# Replacements in a nanobody against a putative killer protein

The target is a putative plasmid maintenance system killer protein from Advenella mimigardefordensis.

Target sequence: MIKSFIHKGLKKFFETGSTAGISAVHAKKLSRMLAVLDELSDIAELNGLWNCHQLIGDRFAQWSLTVSGNWRITFEFENSNVFLVNYEDYH

Starting nanobody, numbered sequentially along the chain: EVQLVESGGGLVQPGGSLRLSCAASGRLFNIRTKGWYRQAPGKGRELVAGIAAFSGQLGYADSVKGRFTISRDNAKNTLYLQMNSLRPEDTAVYYCAFKGIIEIGDYYERYTYWGQGTLVTVSS

Structure prediction before any mutation:
Amino acid sequence: MIKSFIHKGLKKFFETGSTAGISAVHAKKLSRMLAVLDELSDIAELNGLWNCHQLIGDRFAQWSLTVSGNWRITFEFENSNVFLVNYEDYH
Amino acid sequence: EVQLVESGGGLVQPGGSLRLSCAASGRLFNIRTKGWYRQAPGKGRELVAGIAAFSGQLGYADSVKGRFTISRDNAKNTLYLQMNSLRPEDTAVYYCAFKGIIEIGDYYERYTYWGQGTLVTVSS
């Protein structure tokens, strides 16, 4: 289950469907990605999806999914829960 | 006041070993990761080794895998780096860092505490 967000607009989108704080062209994909994250029980379930990989260096212990172009969903995963979900431009 | 104090740096010959320690004082909340970073002259700061505070998941730079081991003592609030088979390219200032989160309204922000650094010089 998703337990926390960093990104305000993404949290509002997840809770209400409002696209005011996200890119409208990403809305359909973000909705699907968030639904999968909310039902996630094992990180291995994301293998092969959205270029899921663990970040390295300064961001070790964080995971990344590709939304489009440079845009990513990042999060931490622990005990079948998803934390600190962010929606960021990866540069 | 929260402080991180590194120790254990020094001059060592290639192939030698050093053990770094990072003692944390003050009250730290919501720490997500702890780690060792290094900065060589003319280079940026890079992660050397890290440990996730809850899961214990480890992260190592490729250049140090098999030679360096991160560990912790939660009772002493201390982070360690065992450095074996040291090479001249390991010469750098080594920094301890504790990364956490703070709740701001309905959202979270990340923060980092840094130590002042300890110099490691690997030279014959």

All structures and binding changes here are computed predictions, not laboratory observations.

## Y108N+R110G

Our calculations indicate that Y108N+R110G strongly disfavors complex formation. In the binder's CDR3, Tyr108 rests against target Ser4 and Leu84 and makes a backbone hydrogen bond with Phe5, while Arg110 lies on target Ile6 and forms a salt bridge with Glu76. The candidate has no reliable pose. Shrinking both side chains probably removes too much contact surface, though their shares cannot be separated.

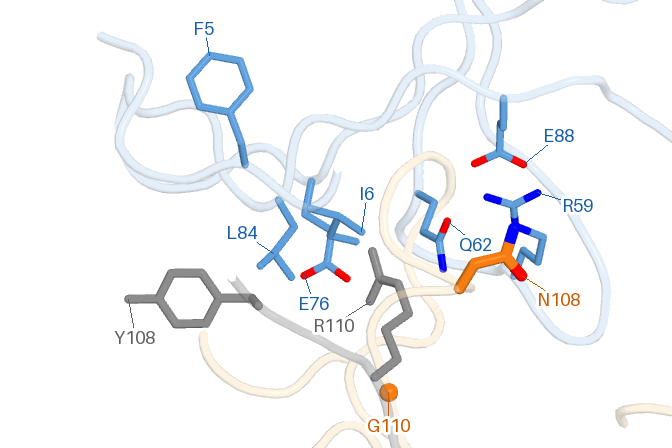
Y108N+R110G laid onto the earlier pose, with old side chains gray, new ones orange, and target residues, including Phe5, Ile6, Glu76 and Leu84, blue. Dashes in these pictures mark polar contacts in a single prediction; the discussion ignores those that don't recur across predictions.

## R110S

The thing to know about R110S is that it weakens the predicted interaction. The model cannot place this candidate with confidence either. Serine is presumably too short to cover target Ile6 or reach Glu76 as arginine does.

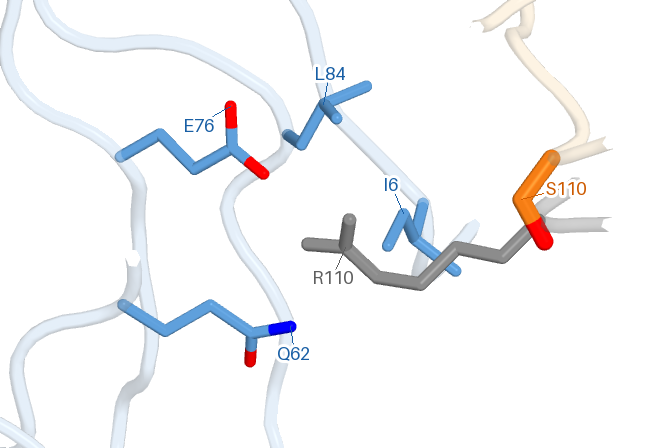
R110S with target Ile6, Gln62, Glu76 and Leu84.

## G50I

With G50I, predicted binding weakens sharply. Gly50, in the binder's CDR2, just grazes target Phe60, and no dependable pose emerges with isoleucine. A branched side chain may intrude on the space that the target's ring needs.

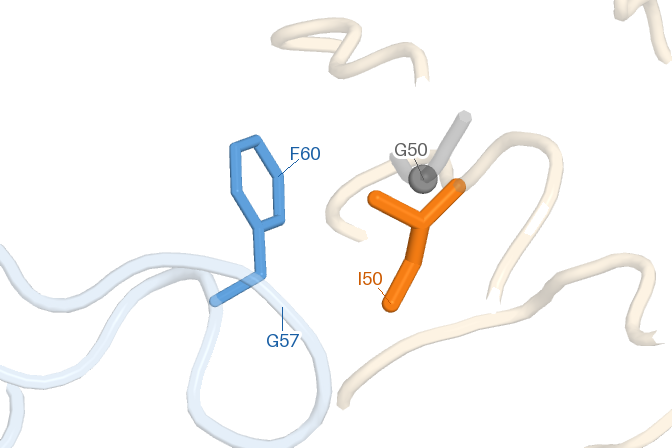
G50I with target Gly57 and Phe60.

## R110Y

Once R110Y is in the sequence, expected affinity is higher. Tyrosine keeps the contact with target Ile6, adds one with Leu84, and trades the Glu76 salt bridge for a hydrogen bond. A ring with a polar tip seems to suit this mix of nonpolar and acidic neighbors, even without a positive charge. This candidate becomes the incumbent.

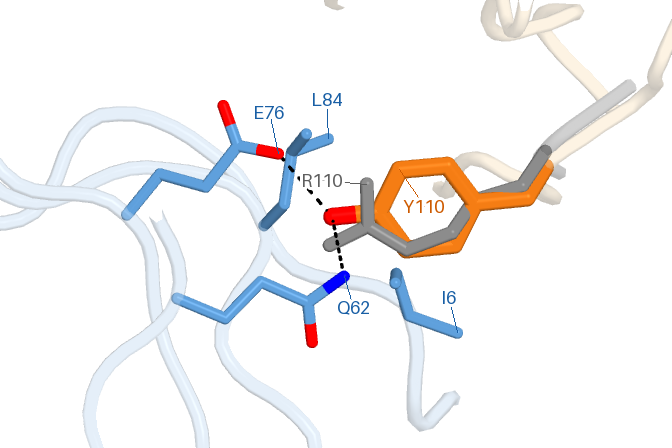
R110Y with target Ile6, Gln62, Glu76 and Leu84.

## Y110N

The predicted effect of Y110N is a large decrease in binding. The binder gives up the ring that covers target Ile6 and Leu84, and its pose becomes uncertain. Asparagine can form hydrogen bonds, but probably lacks the reach and nonpolar surface needed here. Tyr110 stays.

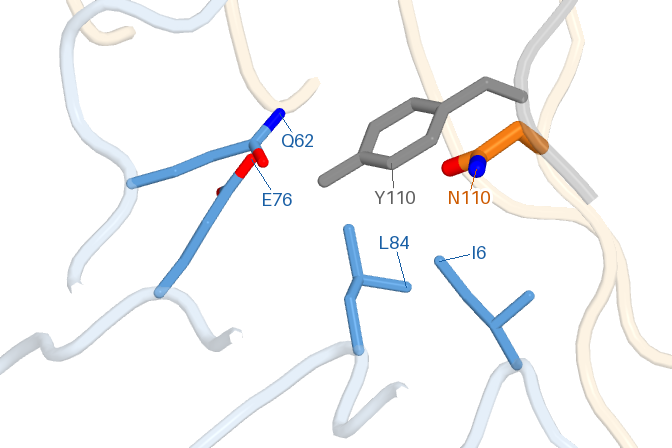
Y110N with target Ile6, Gln62, Glu76 and Leu84.

## I101T

Our calculations indicate that I101T favors complex formation. This CDR3 position touches target Leu84 both before and after, so the contacts do not explain the gain. Threonine keeps isoleucine's branching while being smaller and more polar, which may suit the loop. The new incumbent carries R110Y+I101T.

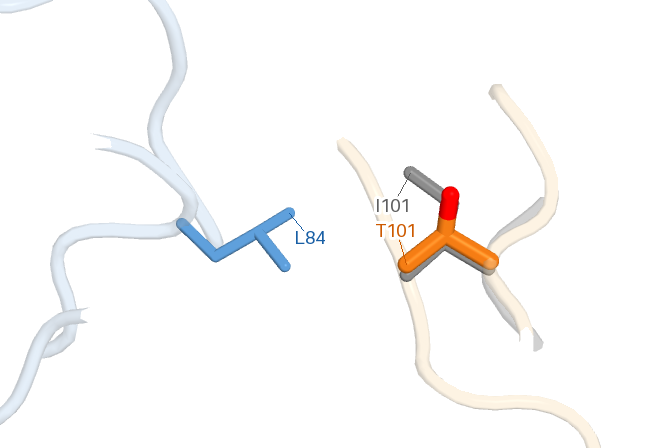
I101T with target Leu84.

## Q57L

Q57L leaves the predicted interaction essentially alone. In CDR2, the binder's Gln57 hydrogen-bonds to target Gln54, whereas leucine simply leans on it. The bond may be worth little, since water can satisfy both amides, or the new packing may compensate. The incumbent keeps Gln57.

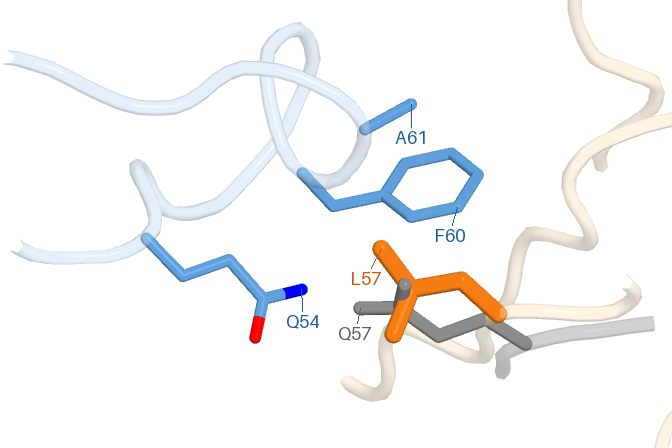
Q57L with target Gln54, Phe60 and Ala61.

## F54R+Q57L

With F54R+Q57L, predicted binding holds steady. Leu57 again exchanges the hydrogen bond to target Gln54 for packing. Also in the binder's CDR2, Arg54 lies against target Glu78 as Phe54 does, without forming a salt bridge. Since Q57L alone is neutral, F54R appears to contribute little. Neither is adopted here.

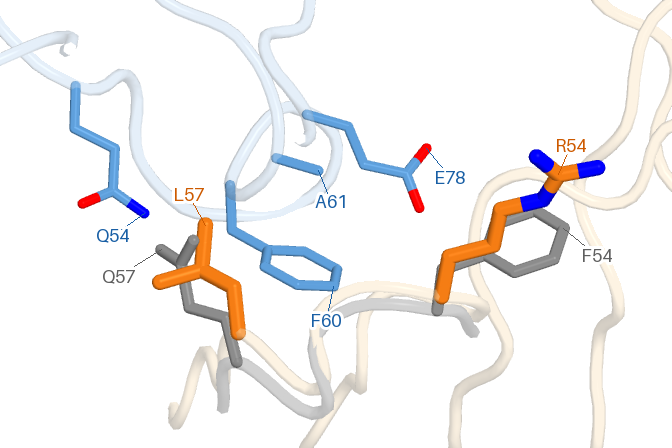
F54R+Q57L with target Gln54, Phe60, Ala61 and Glu78.

## Y110D

Once Y110D is in the sequence, expected affinity is much lower. In the current incumbent, Tyr110 contacts target Ile6, Gln62 and Leu84 and hydrogen-bonds to both Gln62 and Glu76. Aspartate yields no trustworthy pose. It likely fails to fill the site, and its negative charge may also repel target Glu76.

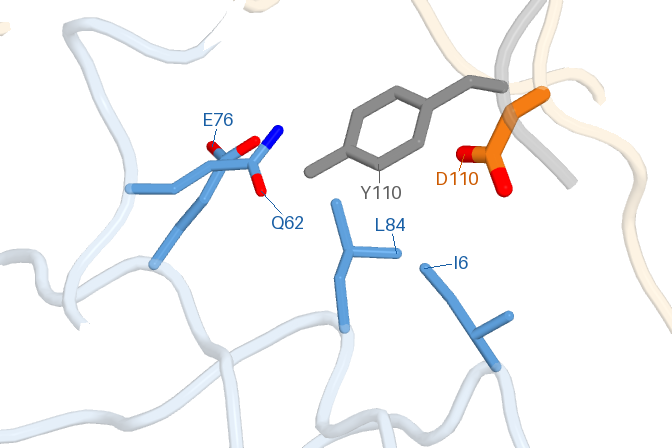
Y110D laid onto the earlier pose, with target Ile6, Gln62, Glu76 and Leu84.

## T33F+A52I

The predicted effect of T33F+A52I is a decrease in binding. Phe33, in CDR1, meets target Phe60 as threonine does, while Ile52, in CDR2, turns alanine's glancing touch into packing against target Phe60 and Ala61. Binder Leu47 and Phe54 gain contacts with target Asp58 and Asn79, respectively, but the framework's Tyr37 loses its hydrogen bond to target Asp58.

The added bulk may shift the binder enough to spoil that bond, though neither replacement can be singled out. More contact does not necessarily mean a better fit, and the incumbent stands.

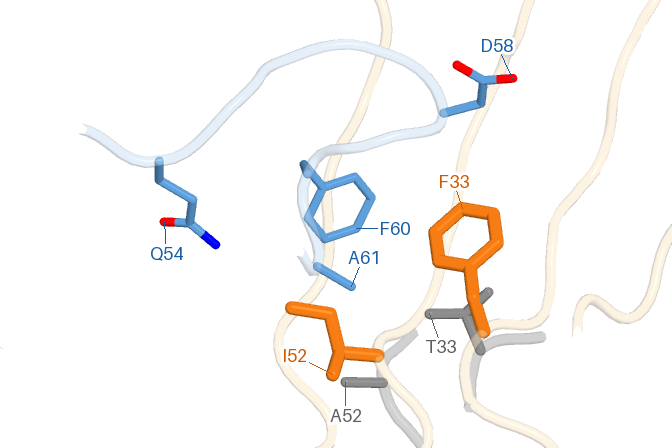
T33F+A52I with target Gln54, Asp58, Phe60 and Ala61.

## F54Y

Our calculations indicate that F54Y is roughly neutral toward complex formation. Either ring sits against target Glu78, and the added hydroxyl gains no hydrogen bond to the target. The binder keeps Phe54.

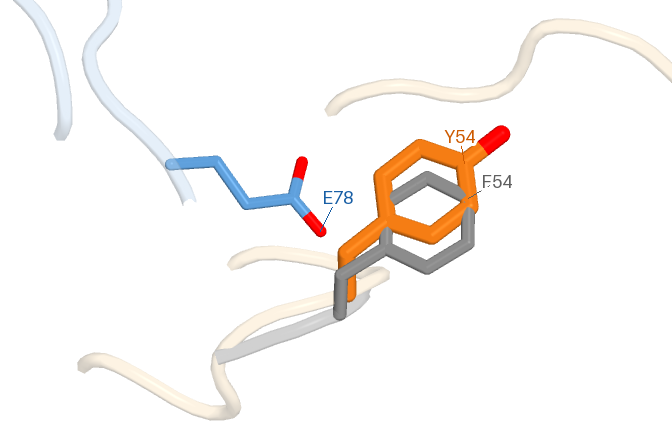
F54Y with target Glu78.

## Q57I+Y110W

The thing to know about Q57I+Y110W is that it greatly weakens the predicted interaction. Ile57 loses the hydrogen bond to target Gln54 and only brushes that residue and Phe60. Trp110 still covers target Ile6 and Leu84, but loses the bonds to Gln62 and Glu76. Elsewhere, binder Leu47 gains contact with target Asp58, while Lys99 loses its hydrogen bond to that residue's backbone.

Because position 57 tolerates leucine, the missing tyrosine hydroxyl is a plausible cause, but neither replacement is tested alone. Both are dropped.

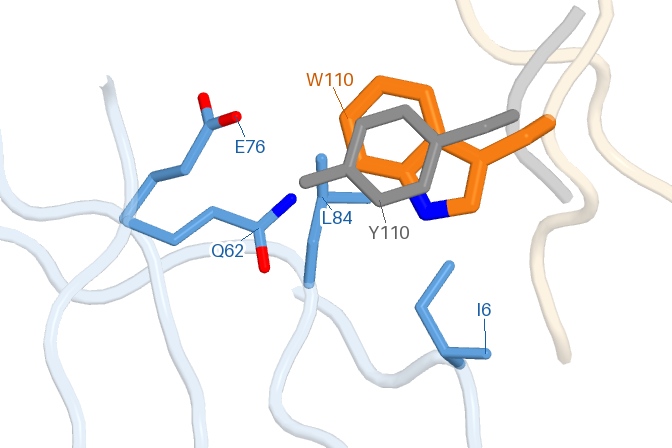
Y110W with target Ile6, Gln62, Glu76 and Leu84.

## T33Y+Y110K

With T33Y+Y110K, predicted binding falls steeply. No convincing pose remains to inspect. Tyr33 may crowd target Phe60, where threonine fits, and lysine, although it could pair with target Glu76, lacks Tyr110's flat surface for Ile6 and Leu84. Either or both could be responsible, and the incumbent is unchanged.

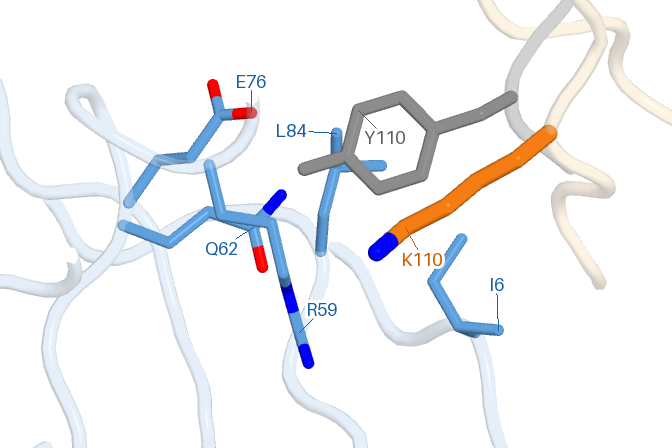
Y110K with target Ile6, Arg59, Gln62, Glu76 and Leu84.

## I104L+Y107H

Once I104L+Y107H is in the sequence, expected affinity is higher. Both positions lie in CDR3, where residue 104 makes no lasting target contact in either form. Tyr107 lies against target Lys8 and Lys11, whereas His107 lies against Ile6 and Lys8. The binder's neighboring Asp106 also gains a backbone hydrogen bond with target Lys11.

The smaller ring may let the loop settle differently, but Leu104 could influence its shape too, so the credit belongs to the pair. Both join R110Y+I101T in the incumbent.

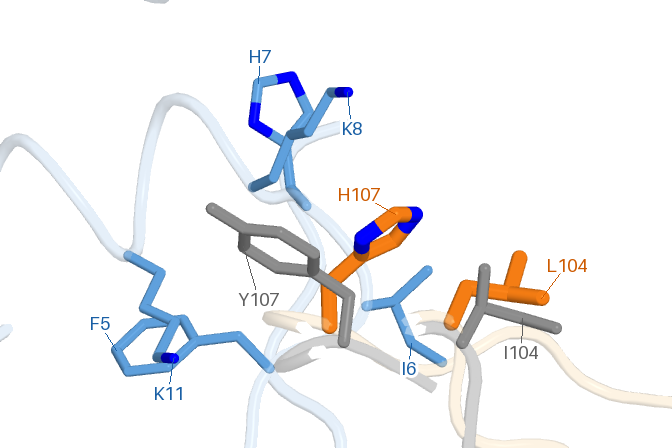
I104L+Y107H with target Phe5, Ile6, His7, Lys8 and Lys11.

## F54R

The predicted change in binding for F54R is negligible. This time the binder's Arg54 both rests on target Glu78 and forms a salt bridge with it. The attraction may be offset by the cost of stripping water from the charges, and binder Arg32 already pairs with that glutamate in the starting design. Phe54 stays.

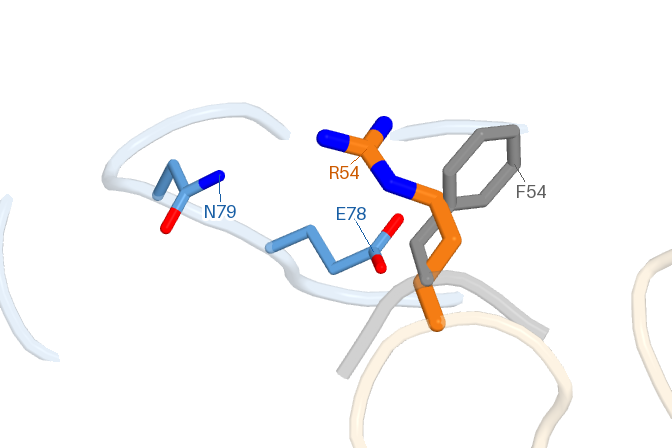
F54R with target Glu78 and Asn79.

## I51M

Our calculations indicate that I51M makes little difference to complex formation. Either side chain at this CDR2 position scarcely reaches target Phe60. Binder Tyr110 loses its hydrogen bond to target Gln62 without an evident penalty, suggesting that this bond alone is dispensable. The incumbent keeps Ile51.

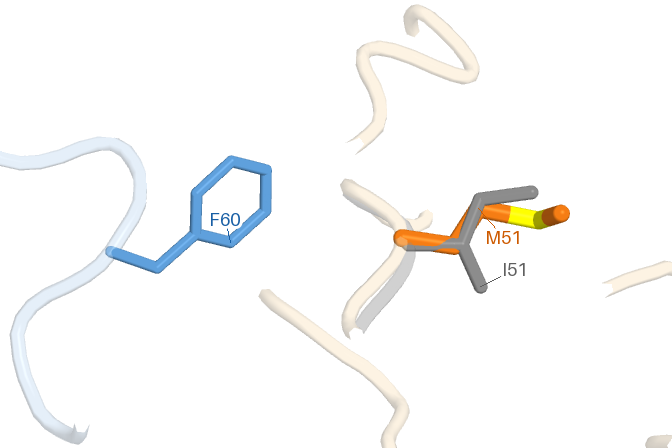
I51M with target Phe60.

## Q57L+G100T

The thing to know about Q57L+G100T is that it strengthens the predicted interaction. Leu57 once more packs against target Gln54 in place of the hydrogen bond. Position 100, in CDR3, has no persistent target contact as glycine or threonine, so the contacts leave the gain unexplained.

The earlier neutrality of Q57L hints that Thr100 matters, perhaps by stiffening the loop. However, the background has changed since then and G100T is never tested alone. Both replacements enter the incumbent.

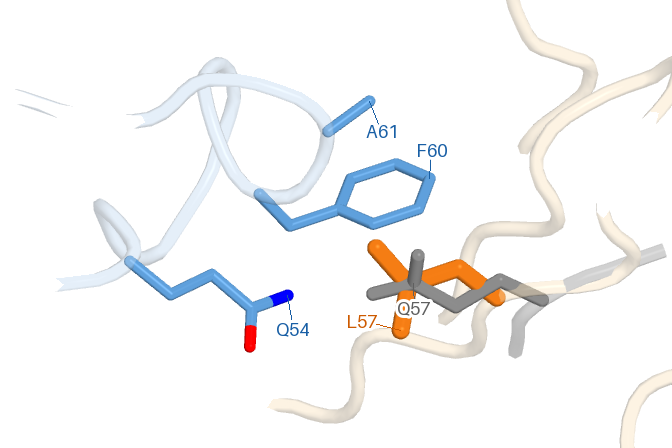
Q57L with target Gln54, Phe60 and Ala61.

## The resulting design

The best design carries Q57L+G100T+I101T+I104L+Y107H+R110Y. It is predicted to bind far better than the starting nanobody, and its interface is modelled with confidence.

Final sequence: EVQLVESGGGLVQPGGSLRLSCAASGRLFNIRTKGWYRQAPGKGRELVAGIAAFSGLLGYADSVKGRFTISRDNAKNTLYLQMNSLRPEDTAVYYCAFKTTIELGDHYEYYTYWGQGTLVTVSS

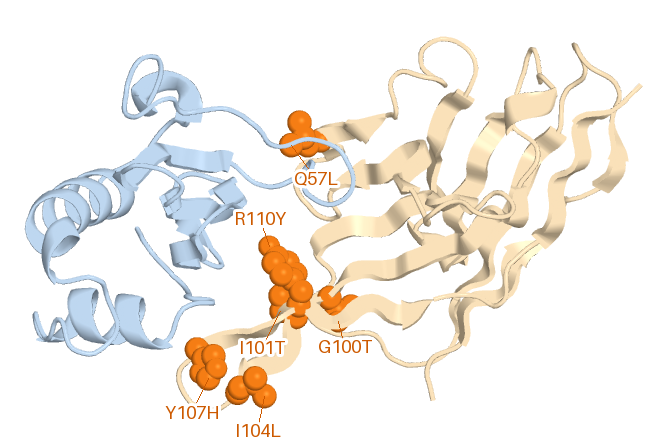
The whole final complex, with the target pale blue, the binder pale orange, and side chains that differ from the start as orange spheres.

## What this target wants from a binder

The predictions favor tyrosine at binder position 110, with its ring against target Ile6 and Leu84 and its hydroxyl near Gln62 and Glu76. Arginine serves less well, and serine, asparagine and aspartate are best avoided. Glycine, lysine and tryptophan also fare badly, though only in paired replacements.

In the rest of CDR3, the predictions favor threonine at 101 beside target Leu84, and His107, paired with Leu104, against target Ile6 and Lys8. Throughout the improvements the binder retains Tyr108, which contacts target Ser4, Phe5 and Leu84, and Asp106 near target Lys11.

Around target Phe60, the modelled fit favors modest side chains: Gly50, Thr33 and Ala52, alongside the framework's Leu47. Every candidate that enlarges position 33, 50 or 52 is predicted to bind more weakly, although only G50I is tested alone. The target's acids keep their polar partners, with binder Tyr37 and Lys99 at Asp58, and binder Arg32 at Glu76 and Glu78. These are never replaced, so their importance is inferred from contacts.

Elsewhere, the predictions allow more freedom. Binder position 54 accepts phenylalanine, tyrosine or arginine, position 51 isoleucine or methionine, and position 57 glutamine or leucine, with leucine favored when it comes with Thr100.